Side-chain requirements of a minibinder for a Limosilactobacillus amino acid biosynthesis protein

A helical tyrosine, set between a lysine and a leucine, marked the site addressed on this amino acid biosynthesis protein from Limosilactobacillus sp. All structures and mutational effects described here came from computation, and none was measured experimentally.

Target sequence: MIIHTLGPEQTDSYAAALVYQHQHSVADCQIVLHPSFDALYHHLADYPSDYLLVPAAYRSRAGLSWGDLHYRYLNQLTLVDSLITQLDPLVLVQDPQRARAVVYTHAATADLARQHLPGNVRLELAPSKYLAYQAFRRYGGYALVSQKLVDPTAGVRILQHFPARMLWSVYLIEKQN

Starting 63-residue minibinder: RKYMKLFRDFTKEDLYDLLYSLLKQAGLDEEIRKLEFMNYEELKEALDEFIEKYFEPYGEDDF

Each design was made from, and compared with, the best one so far, termed the parent. Mutated residues were always the binder's, and the partners named for them were the target's.

1. Leu18 to Phe altered a second-helix residue that rested against target Leu131 and Gln134. Predicted binding was greatly reduced, and no reliable complex was obtained. The rigid ring may have been too bulky for the space beside the target helix.

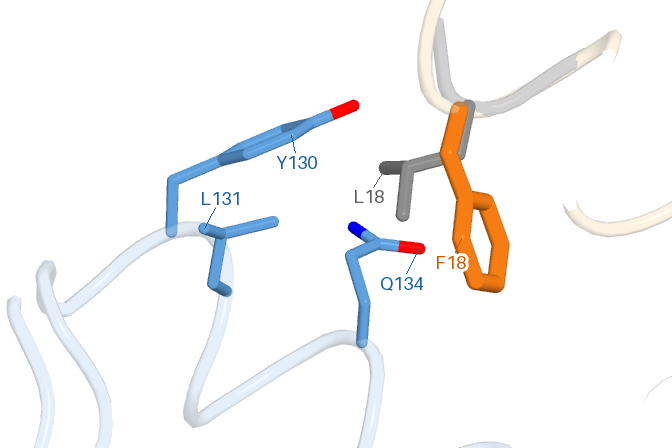
Leu18 to Phe near target Tyr130, Leu131 and Gln134, with the old side chain gray, the new one orange and target residues blue. The close-ups each come from a single predicted structure, whose polar contacts are dashed; the text follows the consensus of the predictions, so the two can differ.

2. Leu6 to Phe changed a first-helix residue that lay against target Tyr104 and Ala126, its backbone hydrogen-bonded to Tyr139. The modelled interface deteriorated. The ring added contacts with Glu124 and Leu125, but binder Tyr3 lost Leu125 and Ala126, suggesting that the larger side chain displaced its neighbour.

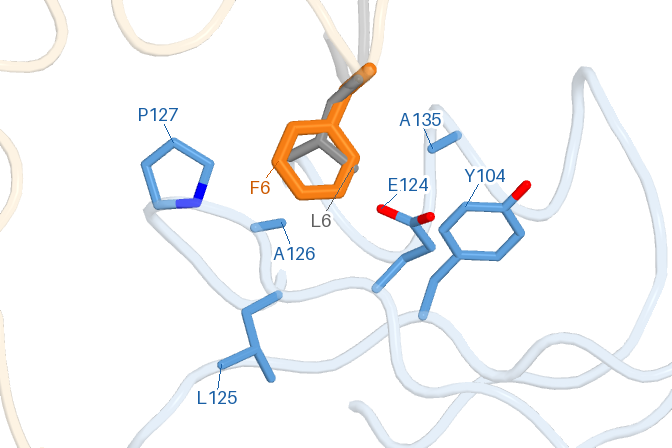
Leu6 to Phe among target Tyr104, Glu124, Leu125 and Ala126.

3. Phe7 to Ile, Leu18 to Asn and Phe55 to Ile were combined. All three original residues touched target Leu131; Leu18 also met Gln134, and Phe55 met Pro127 and Ser128. Predicted affinity decreased sharply, and the binder could not be placed with confidence. Together, the mutations probably stripped Leu131 of its nonpolar cover.

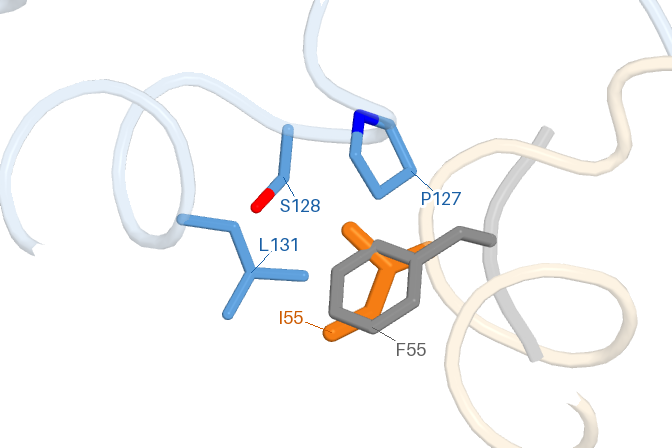
Phe55 to Ile beside target Pro127, Ser128 and Leu131.

4. Phe7 to Lys and Phe10 to Leu replaced the rings lying against target Leu131 and against Arg138 and Tyr139, respectively. A large predicted loss followed, with no dependable binding mode. A charge beside Leu131, a smaller surface against Tyr139, or both could have been responsible.

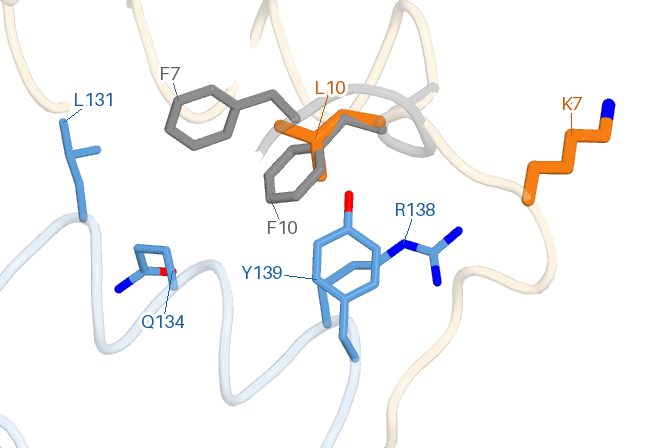
Phe7 to Lys and Phe10 to Leu with target Leu131, Gln134, Arg138 and Tyr139.

5. Asp14 to Gly was paired with Gln25 to Asn. Asp14 formed a salt bridge with target Arg138, whereas Gln25 only grazed Pro8, Gln10 and Tyr130. The pair was predicted to weaken binding. The salt bridge disappeared, as did a hydrogen bond from binder Ser21 to target Tyr130, and glycine may also have loosened the second helix.

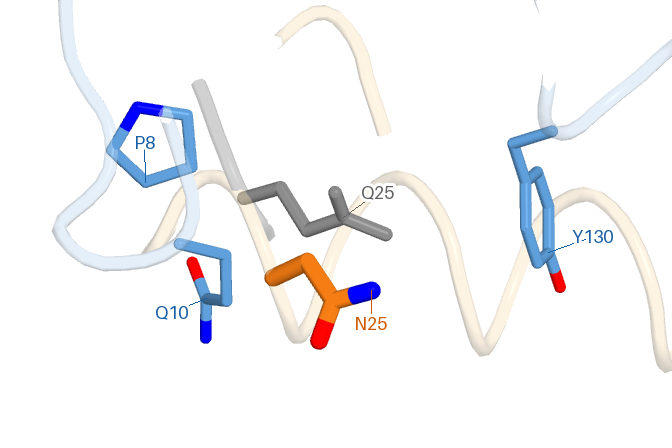
Gln25 to Asn near target Pro8, Gln10 and Tyr130.

6. Ile51 to Phe and Phe55 to Asn altered two residues that shared target Pro127 and Leu131, with Phe55 also reaching Ser128. The modelled interface deteriorated severely, leaving the binder's position uncertain. A new ring at 51 apparently could not compensate for a small polar residue at 55, or was itself too large.

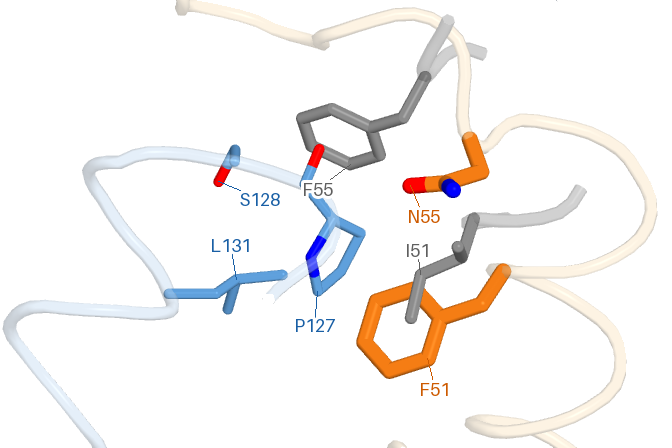
Ile51 to Phe and Phe55 to Asn with target Pro127, Ser128 and Leu131.

7. Asp62 to Ala and Phe63 to Leu modified the binder's tail. Asp62 paired with target Lys129 but lay near the like-charged Asp12; Phe63 touched Pro8 and bonded through its backbone to Ser128 and Tyr130. Predicted binding was essentially unchanged, and the parent was retained. Leu63 kept those contacts, while Ala62 gave up both an attraction and a repulsion, which may have cancelled.

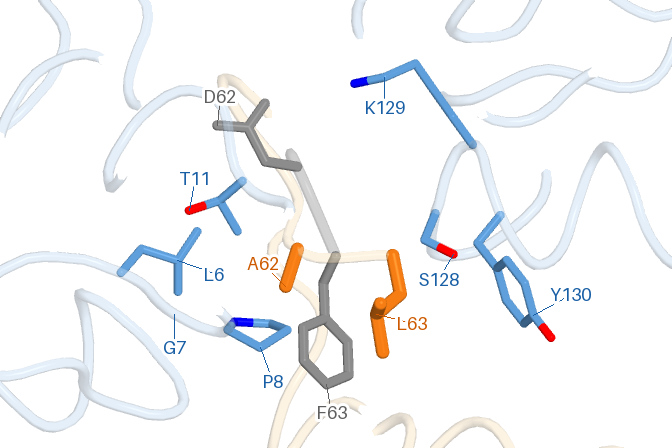
Asp62 to Ala and Phe63 to Leu near target Pro8, Ser128, Lys129 and Tyr130.

8. Ala26 to Tyr, Glu52 to Asp and Glu60 to Asp were introduced together. Ala26 had no stable partner, Glu52 brushed target Arg61, and Glu60 touched Ala57 near the acidic Asp12. Predicted binding was improved, and this design became the parent. Tyr26 reached Pro8, the Asp52 backbone bonded to Arg61, and Asp60, though still near Asp12, hydrogen-bonded to the backbone and side chain of Ser13. Any of these could have contributed.

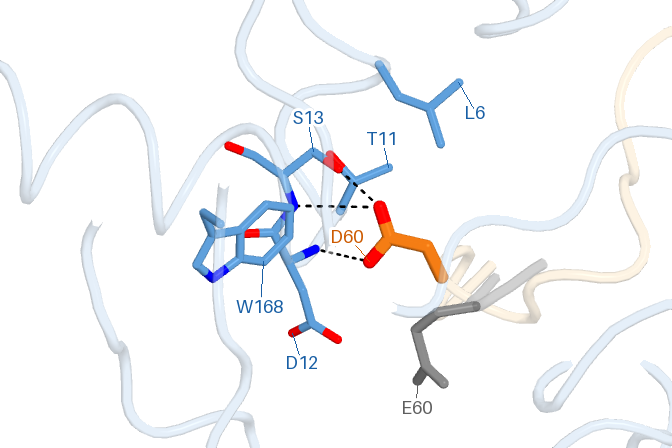
Glu60 to Asp beside target Thr11, Asp12 and Ser13.

9. Phe10 to Gln, Tyr26 to Ala and Asp60 to His changed the residues contacting target Arg138 and Tyr139, Pro8, and Asp12 and Ser13, respectively. Predicted affinity decreased greatly, and no credible complex emerged. Because the starting design had docked with Ala26, the other mutations were likelier causes.

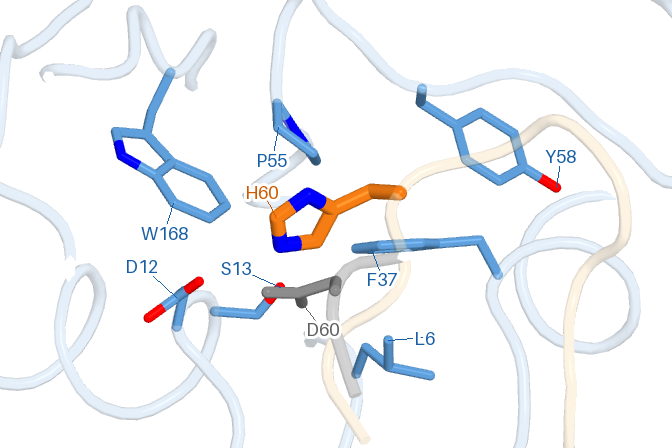
Asp60 to His near target Asp12, Ser13 and Trp168.

10. Gly59 to Asn gave a side chain to a loop residue whose backbone bonded to target Lys129. The result was a predicted gain, and Asn59 was carried forward. It lay against target Tyr58, while binder Asp60 acquired contacts with His106 and Ala108 and binder Tyr58 regained target Arg59. The asparagine probably helped reseat the loop as a whole.

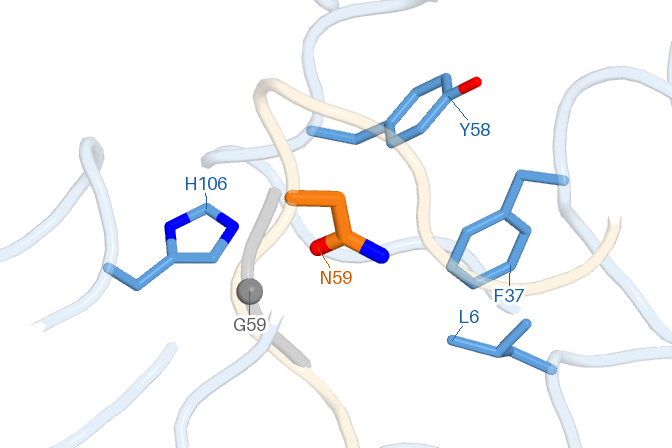
Gly59 to Asn with target Phe37, Tyr58 and His106.

11. Tyr3 to Trp accompanied Asp9 to Lys. Tyr3 covered target Leu125, Ala126 and Pro127; Asp9 touched Tyr139 and made backbone hydrogen bonds to it and to Arg138. The mutations were predicted to strengthen binding, and both entered the parent. Each position kept its partners, but binder Leu6 now reached target Glu124, and binder Arg8 gained a salt bridge to Glu124 and a backbone bond to Tyr139. The broader indole or the reversed charge may have settled this end of the binder.

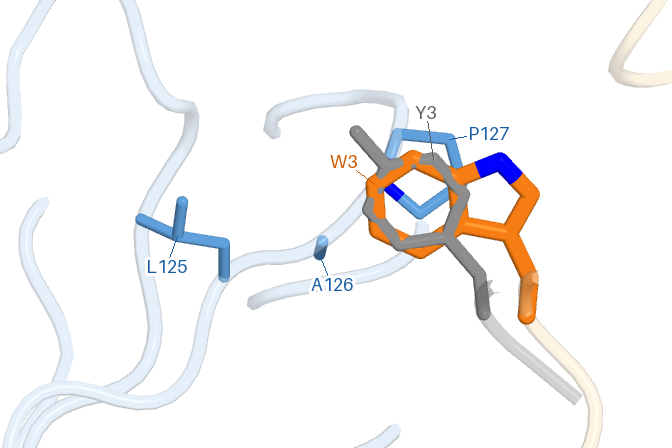
Tyr3 to Trp over target Leu125, Ala126 and Pro127.

12. Phe10 to Glu, Asp52 to Gln and Glu56 to Lys were combined. Phe10 adjoined target Arg138 and Tyr139, and the Asp52 backbone bonded to Arg61. Glu56 touched Ser36 and hydrogen-bonded to target Tyr58 and the backbone of Phe37 and Asp38, despite the latter's like charge. Predicted binding was drastically reduced, with no trustworthy placement. Lysine could not accept those bonds, and the missing Phe10 ring may have compounded the loss.

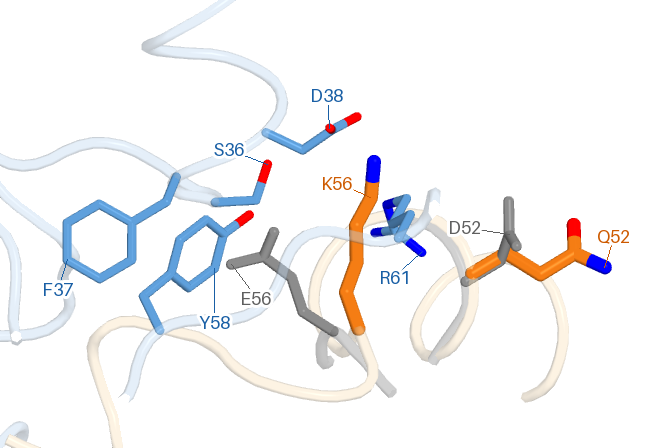
Asp52 to Gln and Glu56 to Lys near target Phe37, Asp38, Tyr58 and Arg61.

13. Leu6 to Val, Leu22 to Phe and Phe55 to Leu resized three nonpolar residues. Leu6 sat against target Tyr104, Glu124, Ala126 and Ala135, Leu22 against Tyr130, and Phe55 against Pro127, Ser128 and Leu131. The predicted loss was large, and no orientation was well supported. Hydrophobicity alone seemed insufficient without matching shapes.

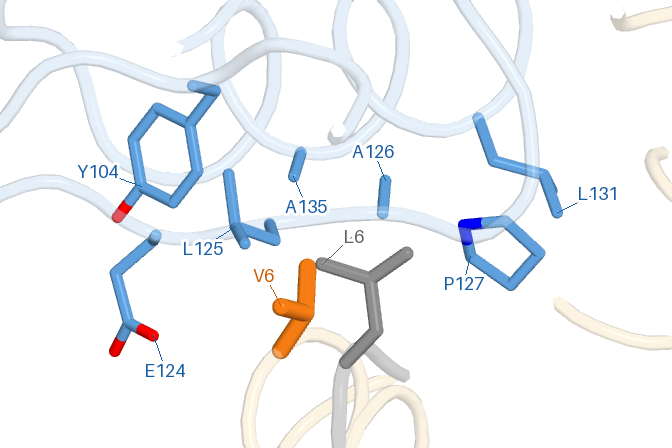
Leu6 to Val among target Tyr104, Glu124, Ala126 and Ala135.

14. Leu18 to Tyr was paired with Asp61 to Ala. Leu18 touched target Tyr130, Leu131 and Gln134, while Asp61 hydrogen-bonded to the Asp12 backbone and to Ser13. The modelled interface deteriorated markedly. Tyr18 failed to contact Leu131, and Ala61 merely skimmed Thr11. The result was consistent with a poor fit for rings at 18, although the lost hydrogen bonds could also have explained it.

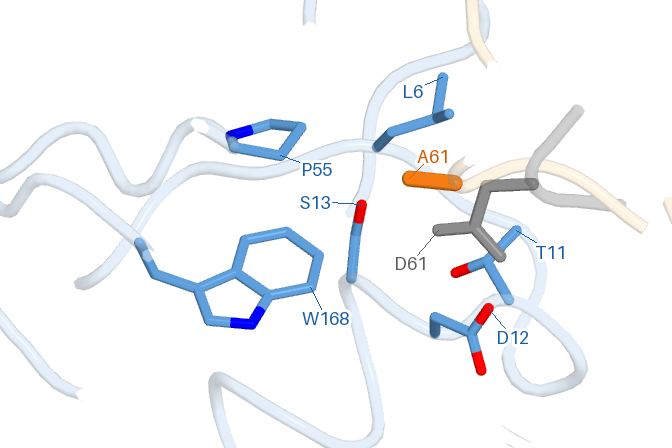
Asp61 to Ala beside target Thr11, Asp12 and Ser13.

15. Glu56 to Asp shortened the acid that bonded to target Phe37, Asp38 and Tyr58. Predicted affinity decreased. Asp56 instead formed a salt bridge with Arg61 and a backbone bond to His106. Glutamate's extra methylene was probably needed to reach the backbone amides at the start of the target helix, and the new partners did not compensate.

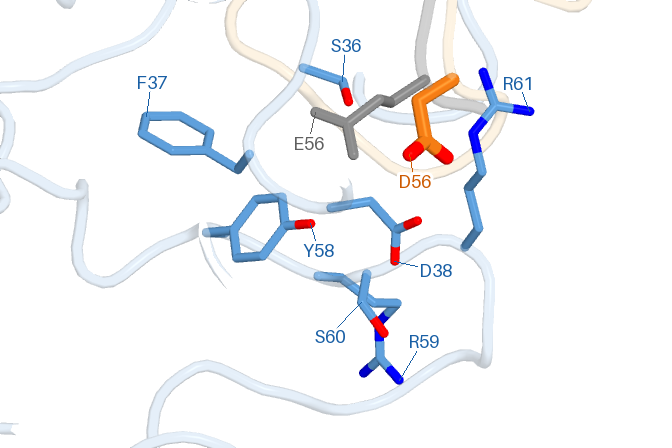
Glu56 to Asp with target Phe37, Asp38, Tyr58 and Arg61.

16. Leu6 to Phe was combined with Glu56 to Ile, altering both the contact around target Tyr104 and Ala126 and the hydrogen bonds around Phe37. The pair was predicted to weaken binding greatly and gave no convincing complex. Crowding at 6, as inferred for design 2, probably added to isoleucine's inability to form side-chain hydrogen bonds.

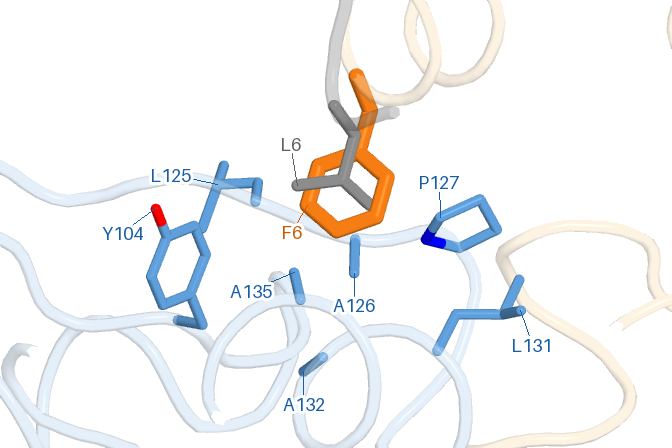
Leu6 to Phe near target Tyr104, Ala126 and Ala135.

17. Ile51 to Asp, Asp52 to Asn and Phe63 to Leu came together. Ile51 rested on target Pro127 and Leu131, the Asp52 backbone bonded to Arg61, and Phe63 touched Gln10 and Tyr130. Predicted binding was severely reduced, and the docking was unresolved. A carboxylate on the nonpolar patch was the likeliest cause, since Leu63 had been tolerated in design 7, albeit with different tail contacts.

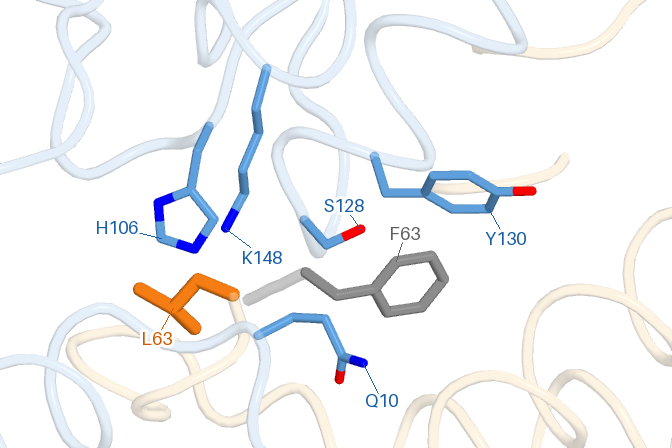
Phe63 to Leu beside target Gln10 and Tyr130.

18. Lys9 to Asp, Lys53 to Pro and Glu56 to Ile were introduced. Lys9 bonded through its backbone to target Arg138 and Tyr139, Lys53 likewise to Arg61, and Glu56 engaged Phe37, Asp38 and target Tyr58. A large predicted loss resulted, and the binder shifted. Ile56 found no lasting partner, Pro53 scarcely met Arg61, and Asp9 lost the Tyr139 bond, while binder Arg8 lost its salt bridge. Proline may also have distorted the fourth helix.

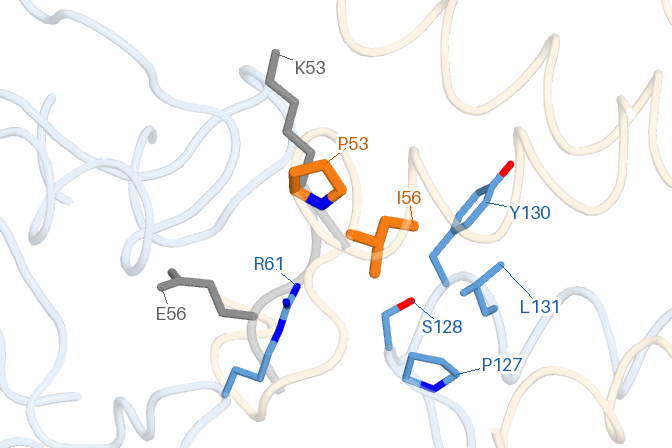
Lys53 to Pro and Glu56 to Ile near target Arg61, Pro127 and Leu131.

19. Tyr54 to Gln replaced a fourth-helix ring lying against target Pro35. Predicted affinity decreased steeply. Gln54 made no persistent contact, and the binder's tail rearranged. Aromatic rings stack well on proline, but that contact hardly explained so large an effect; Tyr54 may also have supported the binder's own structure.

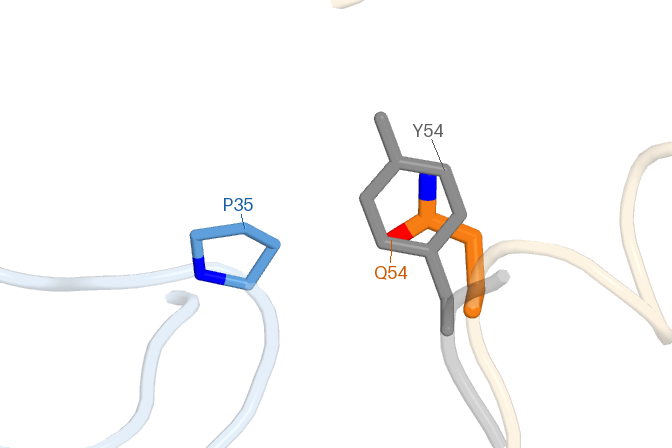
Tyr54 to Gln beside target Pro35.

Design 11 was the best overall, with a confidently modelled interface and predicted binding greatly improved over the start. It carried Trp3, Lys9, Tyr26, Asp52, Asn59 and Asp60.

Final sequence: RKWMKLFRKFTKEDLYDLLYSLLKQYGLDEEIRKLEFMNYEELKEALDEFIDKYFEPYNDDDF

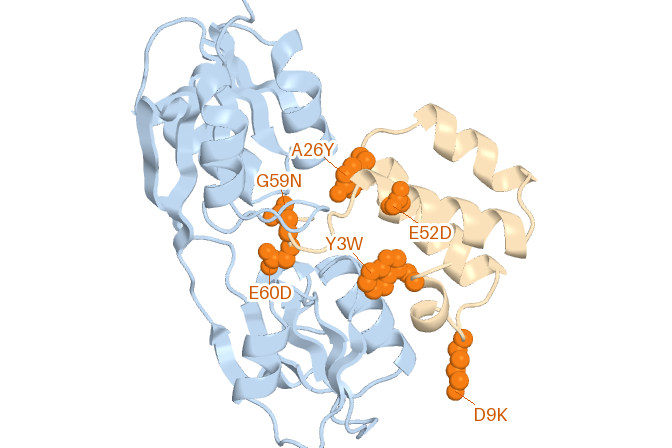
The final complex, with the target pale blue, the binder pale orange and side chains differing from the start as orange spheres.

The predictions favored a closely fitted nonpolar cover over target Pro127, Tyr130 and Leu131, supplied by binder Phe7, Leu18, Leu22, Ile51 and Phe55. Around it they favored Leu6 against target Tyr104 and Ala126, and aromatic residues at binder positions 3, 10, 26 and 54, facing Leu125 to Pro127, Arg138 and Tyr139, Pro8, and Pro35, respectively. The preferred polar groups were binder Glu56, long enough to reach the backbone of target Phe37 and Asp38, Asn59 against target Tyr58, and aspartates at 60 and 61 meeting Lys129 and Ser13.

Single mutations supported Leu6, Leu18, Tyr54, Glu56 and Asn59 most directly, whereas the other preferences rested on combined changes. The predictions argued against rings at binder positions 6 and 18, polar or charged residues facing target Leu131, removal of the rings at 10, 54 and 55, and a shorter, nonpolar or basic residue at 56.